Designing a nanobody against the Corynebacterium aquilae tail terminator

The target is the tail terminator of Corynebacterium aquilae, or possibly one domain of it.

Target sequence: MTLGMRLVEQHFRTQHPGVMVTHKVPKPRPQTFVRIDQGAAQPVDLVIDRSLVIVQVYAPSLQAAFLLADELRTTMRSIDADCADVFGWVEQAGPQEWADPDLRDTARVQFTGHLYHDNRE

Starting nanobody, numbered sequentially along the chain: EVQLVESGGGVVQPGGSLRLSCAASGSISRGMVSAWYRQAPGKQRELVALITRGDYTSSADSVKGRFTISRVNAKDTVYLQMNSLRPEDTALYYCYMLAFDRGDYDHYWGQGTLVTVSS

In silico complex, binder last:
Amino acid sequence: MTLGMRLVEQHFRTQHPGVMVTHKVPKPRPQTFVRIDQGAAQPVDLVIDRSLVIVQVYAPSLQAAFLLADELRTTMRSIDADCADVFGWVEQAGPQEWADPDLRDTARVQFTGHLYHDNRE
Amino acid sequence: EVQLVESGGGVVQPGGSLRLSCAASGSISRGMVSAWYRQAPGKQRELVALITRGDYTSSADSVKGRFTISRVNAKDTVYLQMNSLRPEDTALYYCYMLAFDRGDYDHYWGQGTLVTVSS
Repeated sequence: MTLGMRLVEQHFRTQHPGVMVTHKVPKPRPQTFVRIDQGAAQPVDLVIDRSLVIVQVYAPSLQAAFLLADELRTTMRSIDADCADVFGWVEQAGPQEWADPDLRDTARVQFTGHLYHDNRE
Repeated sequence: EVQLVESGGGVVQPGGSLRLSCAASGSISRGMVSAWYRQAPGKQRELVALITRGDYTSSADSVKGRFTISRVNAKDTVYLQMNSLRPEDTALYYCYMLAFDRGDYDHYWGQGTLVTVSS
């Protein structure tokens, strides 16, 4: 698990304690949960990394998935104020439907962004 | 286009104080991160202190309690107050900013200001 994923996971768990946040699809799968995944990470300088973070919201309906995704996207806008090791968040793609064809009764909504963070651990 | 200009370096005796200043030219937004780095002869460049957009600060262990980074938001000027200076603080001090400029975030370095601590 990358440092950027951990920073986002901890921020979500603190701000949304009733929401299951994970890096893998849980077994058994709950009706609602948030999965954090990572694309490319790149160093910016000696102490700063930029990580592509992918947030996927699973919910029983598309409306529920979008509502939670909008809450989480708003939570990301303040992450640099709330987390000492996070320097900024730049949204790349806002919430959009990302249906999983293997999950007929589950909606999935995704948003992405670049997390700038301290790379010292 | 954007340039960072450091000032305040000089020669000082051990135990003395200096205040470094860094001003940005051009049209950049408030920095996501502003920082001071230093490089002594024969050594690698190292972080001295940083300040985030949210006013969180972090300093290298070797300077904690002696150096303080600060910023004046209205002027986008970043300062490094250096107290209780030691010979091992002798280095070229560089200003750094990660800031928004013309559609994207990019990093900027100053040319450096020399600090010499000697008897």

All structures and changes in binding described here are computed predictions, not laboratory measurements.

Trial 1 makes the binder edits L50A and Y56W, both in CDR2, and predicted binding is much weaker than for the parent, here the starting design. In the parent, L50 packs against the target's F87, on a strand, and Y56 against its A84, in a loop. The variant has no reliable docked position. Alanine may leave a gap beside F87, or tryptophan may be too bulky, but the two effects cannot be separated. The parent is kept.

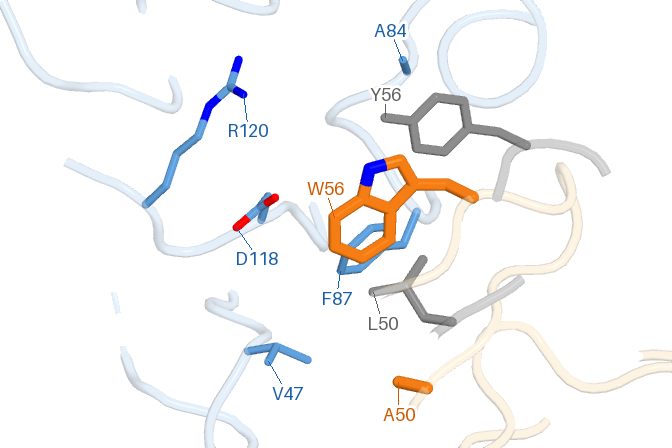
Binder edits L50A and Y56W near target A84 and F87, with old side chains in gray, new ones in orange and target residues in blue. The close-ups each come from a single predicted structure, whose polar contacts are dashed; the text follows the consensus of the predictions, so the two can differ.

Trial 2 pairs T52F with Y56W, again in CDR2, and gives much weaker predicted binding. The binder's small T52 normally lies against target F87. Both edits add bulk, which could crowd the surface around F87 and A84, although the modelled complex is too uncertain to show this. Since Y56W has a different partner in each trial, its own effect is unknown. Neither edit is retained.

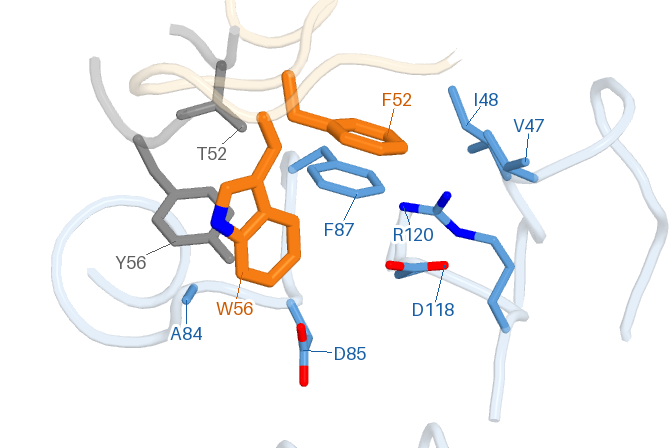
Binder edits T52F and Y56W, with target A84, D85 and F87 among the residues drawn.

Trial 3 introduces Y96K and Y105F in CDR3. Predicted binding is weaker. The parent's Y96 hydrogen-bonds to target D45 and packs against D45 and I48, while its Y105 rests on target V90. Lysine could in principle pair with D45, and phenylalanine keeps the ring of tyrosine, yet no dependable arrangement emerges to show either contact. The parent stands.

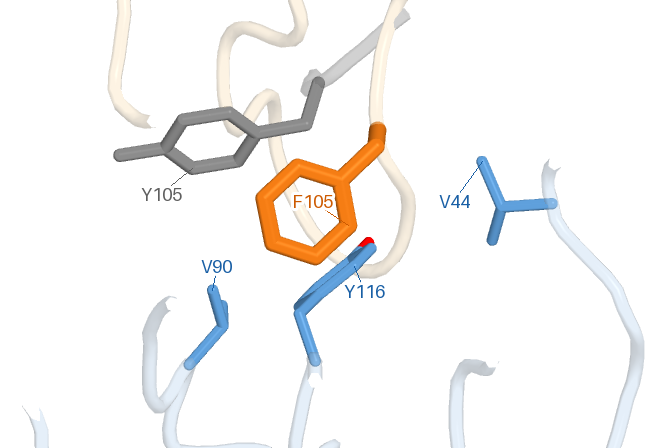
Binder edit Y105F near target V44, V90 and Y116, with the variant laid onto the parent's pose.

In trial 4, S58R in CDR2 and Y96G in CDR3 leave predicted binding about the same. The binder's S58 had a hydrogen bond to target R120. Arginine instead forms a salt bridge with target D118 and packs against R120, at the price of bringing two positive charges close together. Glycine at binder position 96 gives up the contacts with target D45 and I48. Gains and losses may cancel, or both edits may matter little. Either way, the tyrosine is dispensable in this combination. The parent is unchanged.

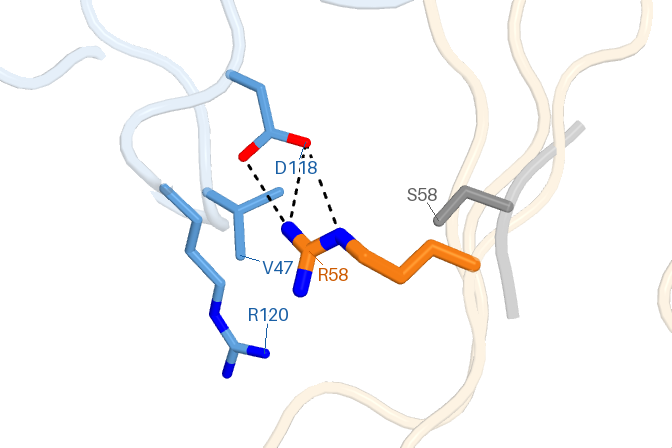
Binder edit S58R beside target V47, D118 and R120.

Trial 5 combines V33L in CDR1 with L50I in CDR2, and predicted binding becomes much weaker. The parent's V33 touches target I48 and F87, and its L50 also meets F87. Both replacements remain hydrophobic, but leucine is longer than valine, and isoleucine branches closer to the backbone than leucine. The variant cannot be placed with confidence, which suggests that shape matters here as well as hydrophobicity. Both edits are dropped.

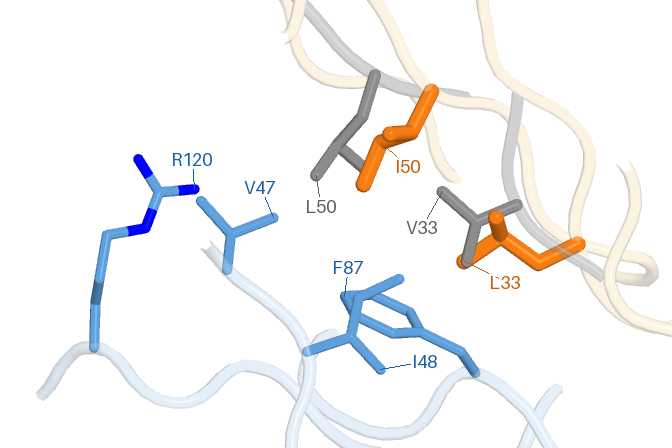
Binder edits V33L and L50I near target V47, I48 and F87.

With T52S and Y96Q, trial 6 yields weaker predicted binding. Serine removes a methyl group from the binder residue lying against target F87. Glutamine could still hydrogen-bond to target D45, but lacks the ring that tyrosine sets against D45 and I48. Lost packing is plausible at either site, though the docking is too uncertain to tell, and trial 4 tolerates losing that ring. The parent remains.

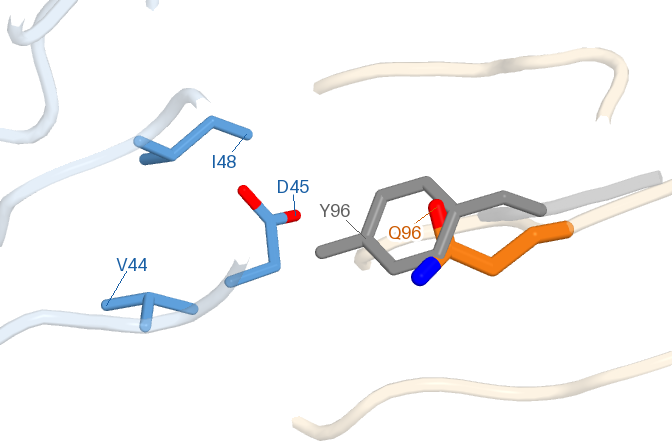
Binder edit Y96Q near target V44, D45 and I48.

Trial 7 makes V33I in CDR1 and L98F in CDR3. The result is much weaker predicted binding. In the parent, both positions touch target I48, with V33 also reaching target F87 and L98 target Y116. Enlarging two side chains that share a neighbour may overfill the space, but there is no trustworthy model of the complex to confirm it. The edits are discarded.

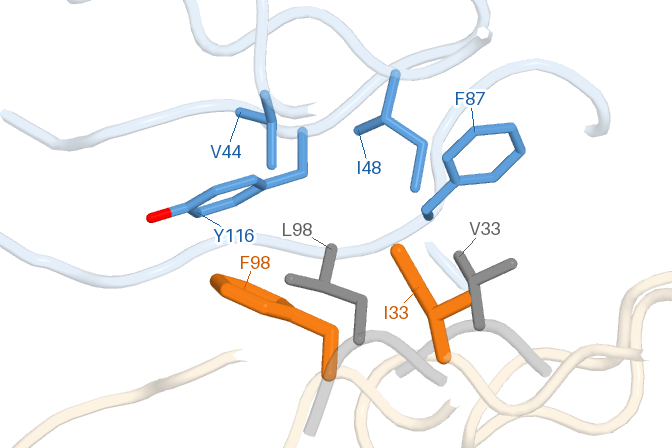
Binder edits V33I and L98F around target V44, I48, F87 and Y116.

Trial 8 makes the single CDR2 edit G54A, and predicted binding is much stronger. The binder's glycine has no consistent contact with the target, whereas alanine just grazes D80 and A81 on a target helix. So light a touch hardly explains so large a gain. Alanine also restricts the backbone more than glycine does, and it may steady the loop holding binder R53, which forms a salt bridge with target D80 in the starting design. G54A is carried forward, and this variant becomes the parent.

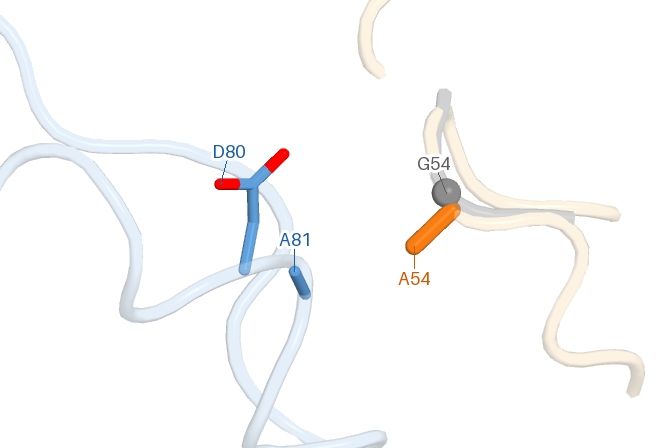
Binder edit G54A beside target D80 and A81.

In trial 9, T52I and Y105V make predicted binding much weaker than for the new parent. The binder's I52 touches target V47 as well as F87, and its V105 lies against target V44 and Y116, where the tyrosine had rested on V90. However, the nanobody now docks differently, so these contacts belong to another arrangement and are not simple additions to the old interface. Neither edit is kept.

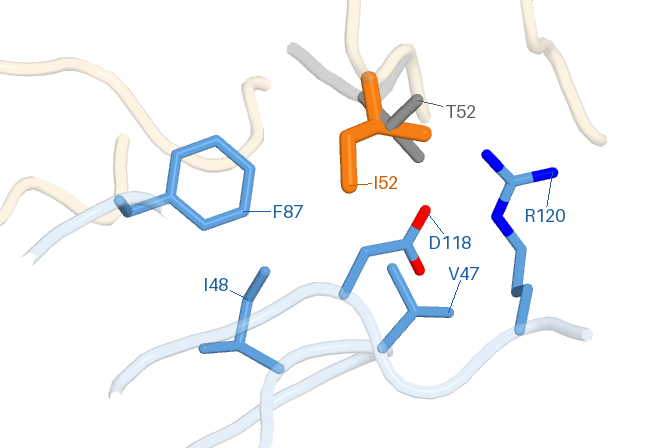
Binder edit T52I near target V47, I48 and F87, with the old binder laid onto the new pose.

Trial 10 tests T52I alone, and predicted binding is again much weaker. The threonine's contact with target F87 gives way to a complex with no well-defined placement. This edit is therefore enough to cause a large loss without Y105V. Isoleucine keeps the branching of threonine but is larger and has no hydroxyl. Together with the phenylalanine and serine variants, both of which carry second edits, this suggests that the site favors threonine's particular size and polarity. The parent keeps T52.

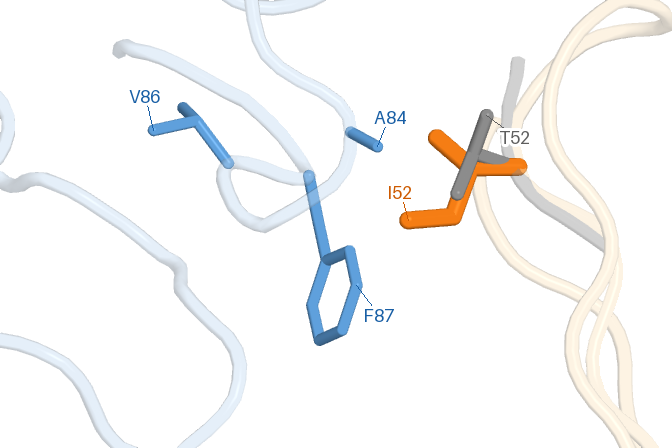
Binder edit T52I near target A84, V86 and F87, with the variant laid onto the parent's pose.

Trial 11 brings together R53T in CDR2 and L98G in CDR3, giving much weaker predicted binding. Threonine cannot reproduce the salt bridge from binder R53 to target D80, and glycine has no side chain to replace the packing of binder L98 against target I48 and Y116. No convincing docked structure results. Either loss could be responsible, and both edits are set aside.

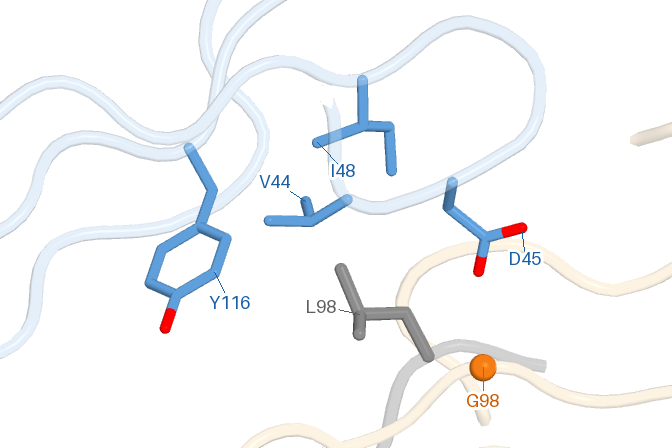
Binder edit L98G near target V44, D45, I48 and Y116.

Trial 12 makes M32R in CDR1 and L50F in CDR2. Predicted binding is much weaker. The parent's M32 lies across target F87, G88 and Y116, and its L50 also contacts F87. Arginine puts a charge on a largely nonpolar patch, while phenylalanine puts a rigid ring where leucine fitted. Either could disrupt packing, but the variant's position on the target is unresolved. The parent is retained.

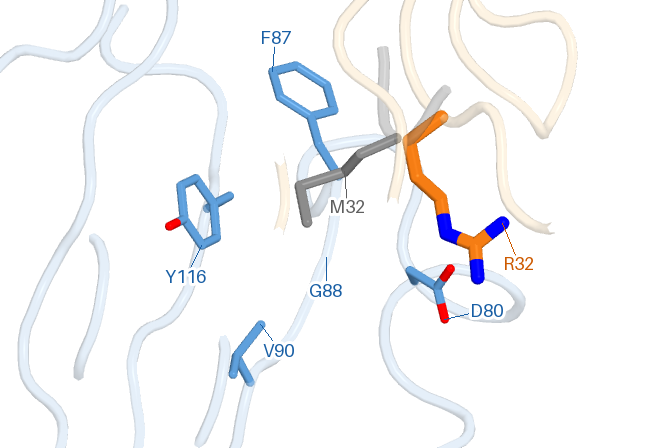
Binder edit M32R near target F87, G88 and Y116.

Trial 13 makes Y96R on its own, and predicted binding weakens. The binder's arginine forms a salt bridge with target D45, replacing the tyrosine's hydrogen bond and its packing on D45 and I48, but the nanobody adopts a different pose. An attractive charge pair does not guarantee a better interface. Lysine, glutamine and arginine at this position all appear in variants with weaker predicted binding, while glycine does not. A long, flexible polar side chain may thus be harder to accommodate than none, although only arginine is tested alone. Y96 stays.

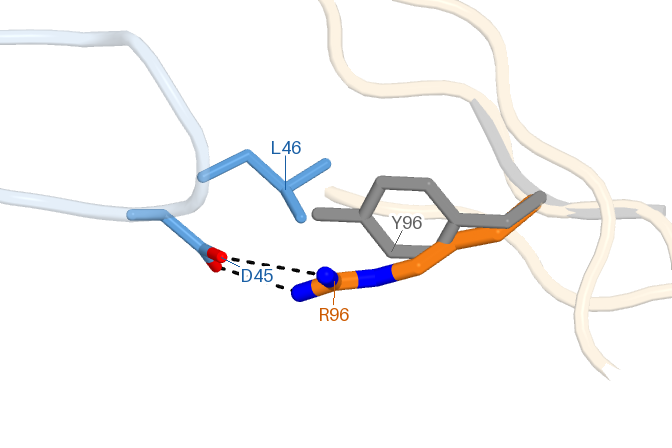
Binder edit Y96R beside target D45 and L46, with the old binder laid onto the new pose.

Trial 14 changes two neighbours in CDR3, D106T and H107Q, and predicted binding is stronger. Binder position 106 makes no lasting target contact with either side chain. H107, which hydrogen-bonds to the backbone of target V44 in the starting design, only brushes V44 in the current parent. Glutamine makes that hydrogen bond and also packs against V44, its flexible amide being well suited to an exposed strand backbone. Elsewhere, binder Y56 gains contact with target C83. The contacts point to Q107, but removing the charge at 106 could also contribute. Both edits pass into the new parent.

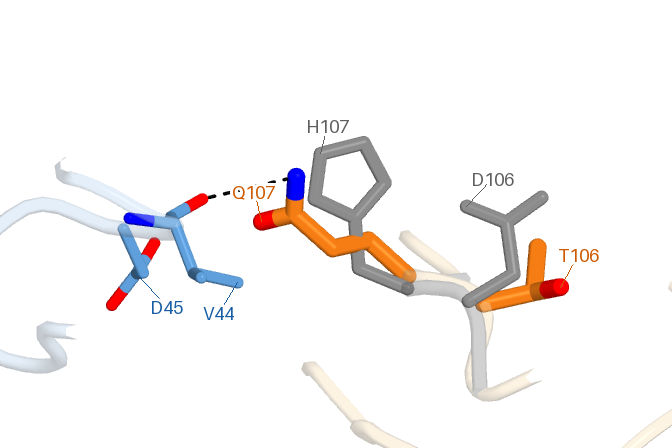
Binder edits D106T and H107Q near target V44 and D45.

In trial 15, the single edit M32D makes predicted binding much weaker. Where the binder's methionine covered target F87, G88 and Y116, the short, charged aspartate scarcely reaches F87. Other contacts shift too. Binder D104 gains a hydrogen bond to target Y116, and binder Y105 moves against G88 and Y116. Meanwhile, binder L50, Y56 and L98 lose their contacts with target F87, C83 and V44, respectively. Consistent with the M32R variant, this patch seems to prefer a long nonpolar side chain to a charged one. The edit is not kept.

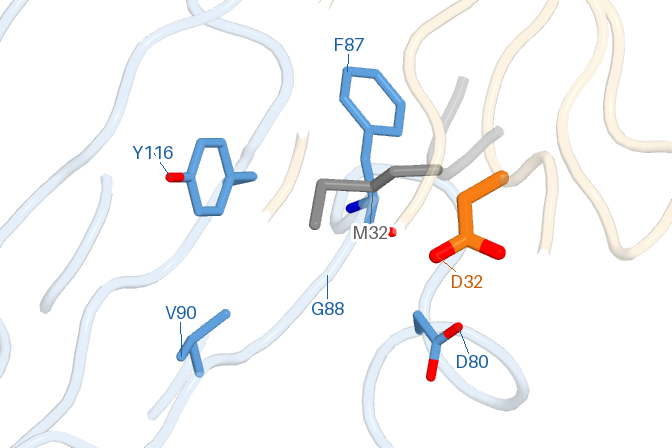
Binder edit M32D near target F87, G88 and Y116.

Trial 16 combines G31I in CDR1 with Y105E in CDR3, and stronger predicted binding follows. Neither glycine nor isoleucine at binder position 31 makes steady contact with the target. At binder position 105, tyrosine had packed on target V90. Glutamate instead forms a salt bridge with target R50, hydrogen-bonds to target Y116, and packs against V44 and Y116. In addition, binder F100 now covers target V90, and binder A54 settles against target A81. Matching an acid to R50 while another ring takes over V90 is a plausible source of the gain, though an indirect effect of I31 cannot be excluded. Both edits are carried forward.

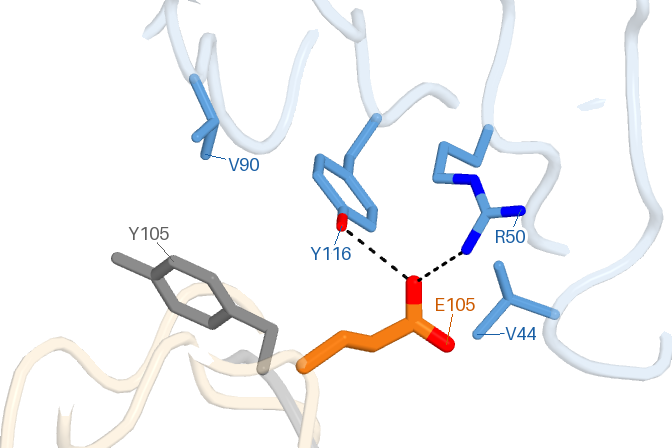
Binder edit Y105E among target V44, R50, V90 and Y116.

The best design overall is the variant from trial 16, which carries G31I, G54A, Y105E, D106T and H107Q. Its interface is modelled with confidence, and its predicted binding is much stronger than that of the starting design.

Final sequence: EVQLVESGGGVVQPGGSLRLSCAASGSISRIMVSAWYRQAPGKQRELVALITRADYTSSADSVKGRFTISRVNAKDTVYLQMNSLRPEDTALYYCYMLAFDRGDETQYWGQGTLVTVSS

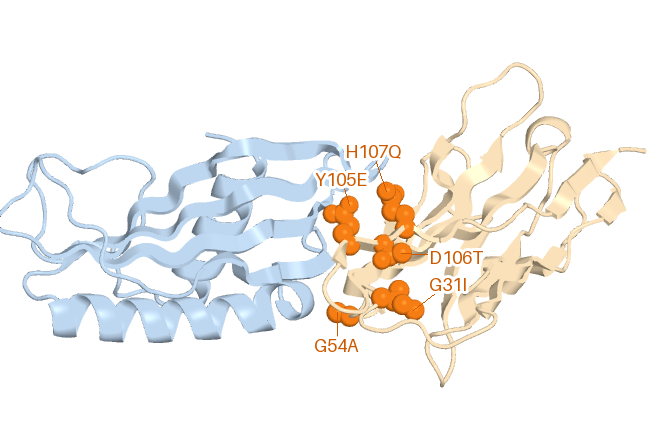
The whole final complex, with the target in pale blue, the binder in pale orange and side chains that differ from the start as orange spheres.

The predictions favor a binder that fits closely around target F87, using M32, V33, L50 and T52. Single edits support a long nonpolar side chain at 32 and threonine at 52, while the evidence for valine at 33 and leucine at 50 comes only from paired edits. Nearby, binder L98 supplies aliphatic packing against target V44 and I48, and the framework residues Y37 and L47 meet target D45, L46 and V47.

Along the target's helix and the loop after it, the favored binder offers R53 as a positive partner for D80, a small alanine at 54 against A81, and Y56 to hydrogen-bond to the backbone of A81 and pack on C83 and A84. Binder S58 adds a hydrogen bond to target R120. In CDR3, the favored arrangement has an acid at 105 for target R50 and Y116, an amide at 107 for the backbone of target V44, and the ring of F100 over target V90. Binder I31 and T106 accompany gains but have no demonstrated role of their own.

The predictions disfavor charge at binder position 32, changes of size or branching among the side chains around target F87, added bulk at 33 and 98 together, and long polar side chains at 96, even one that pairs with target D45. They favor preserving the nonpolar core and adding small, well-matched contacts around it.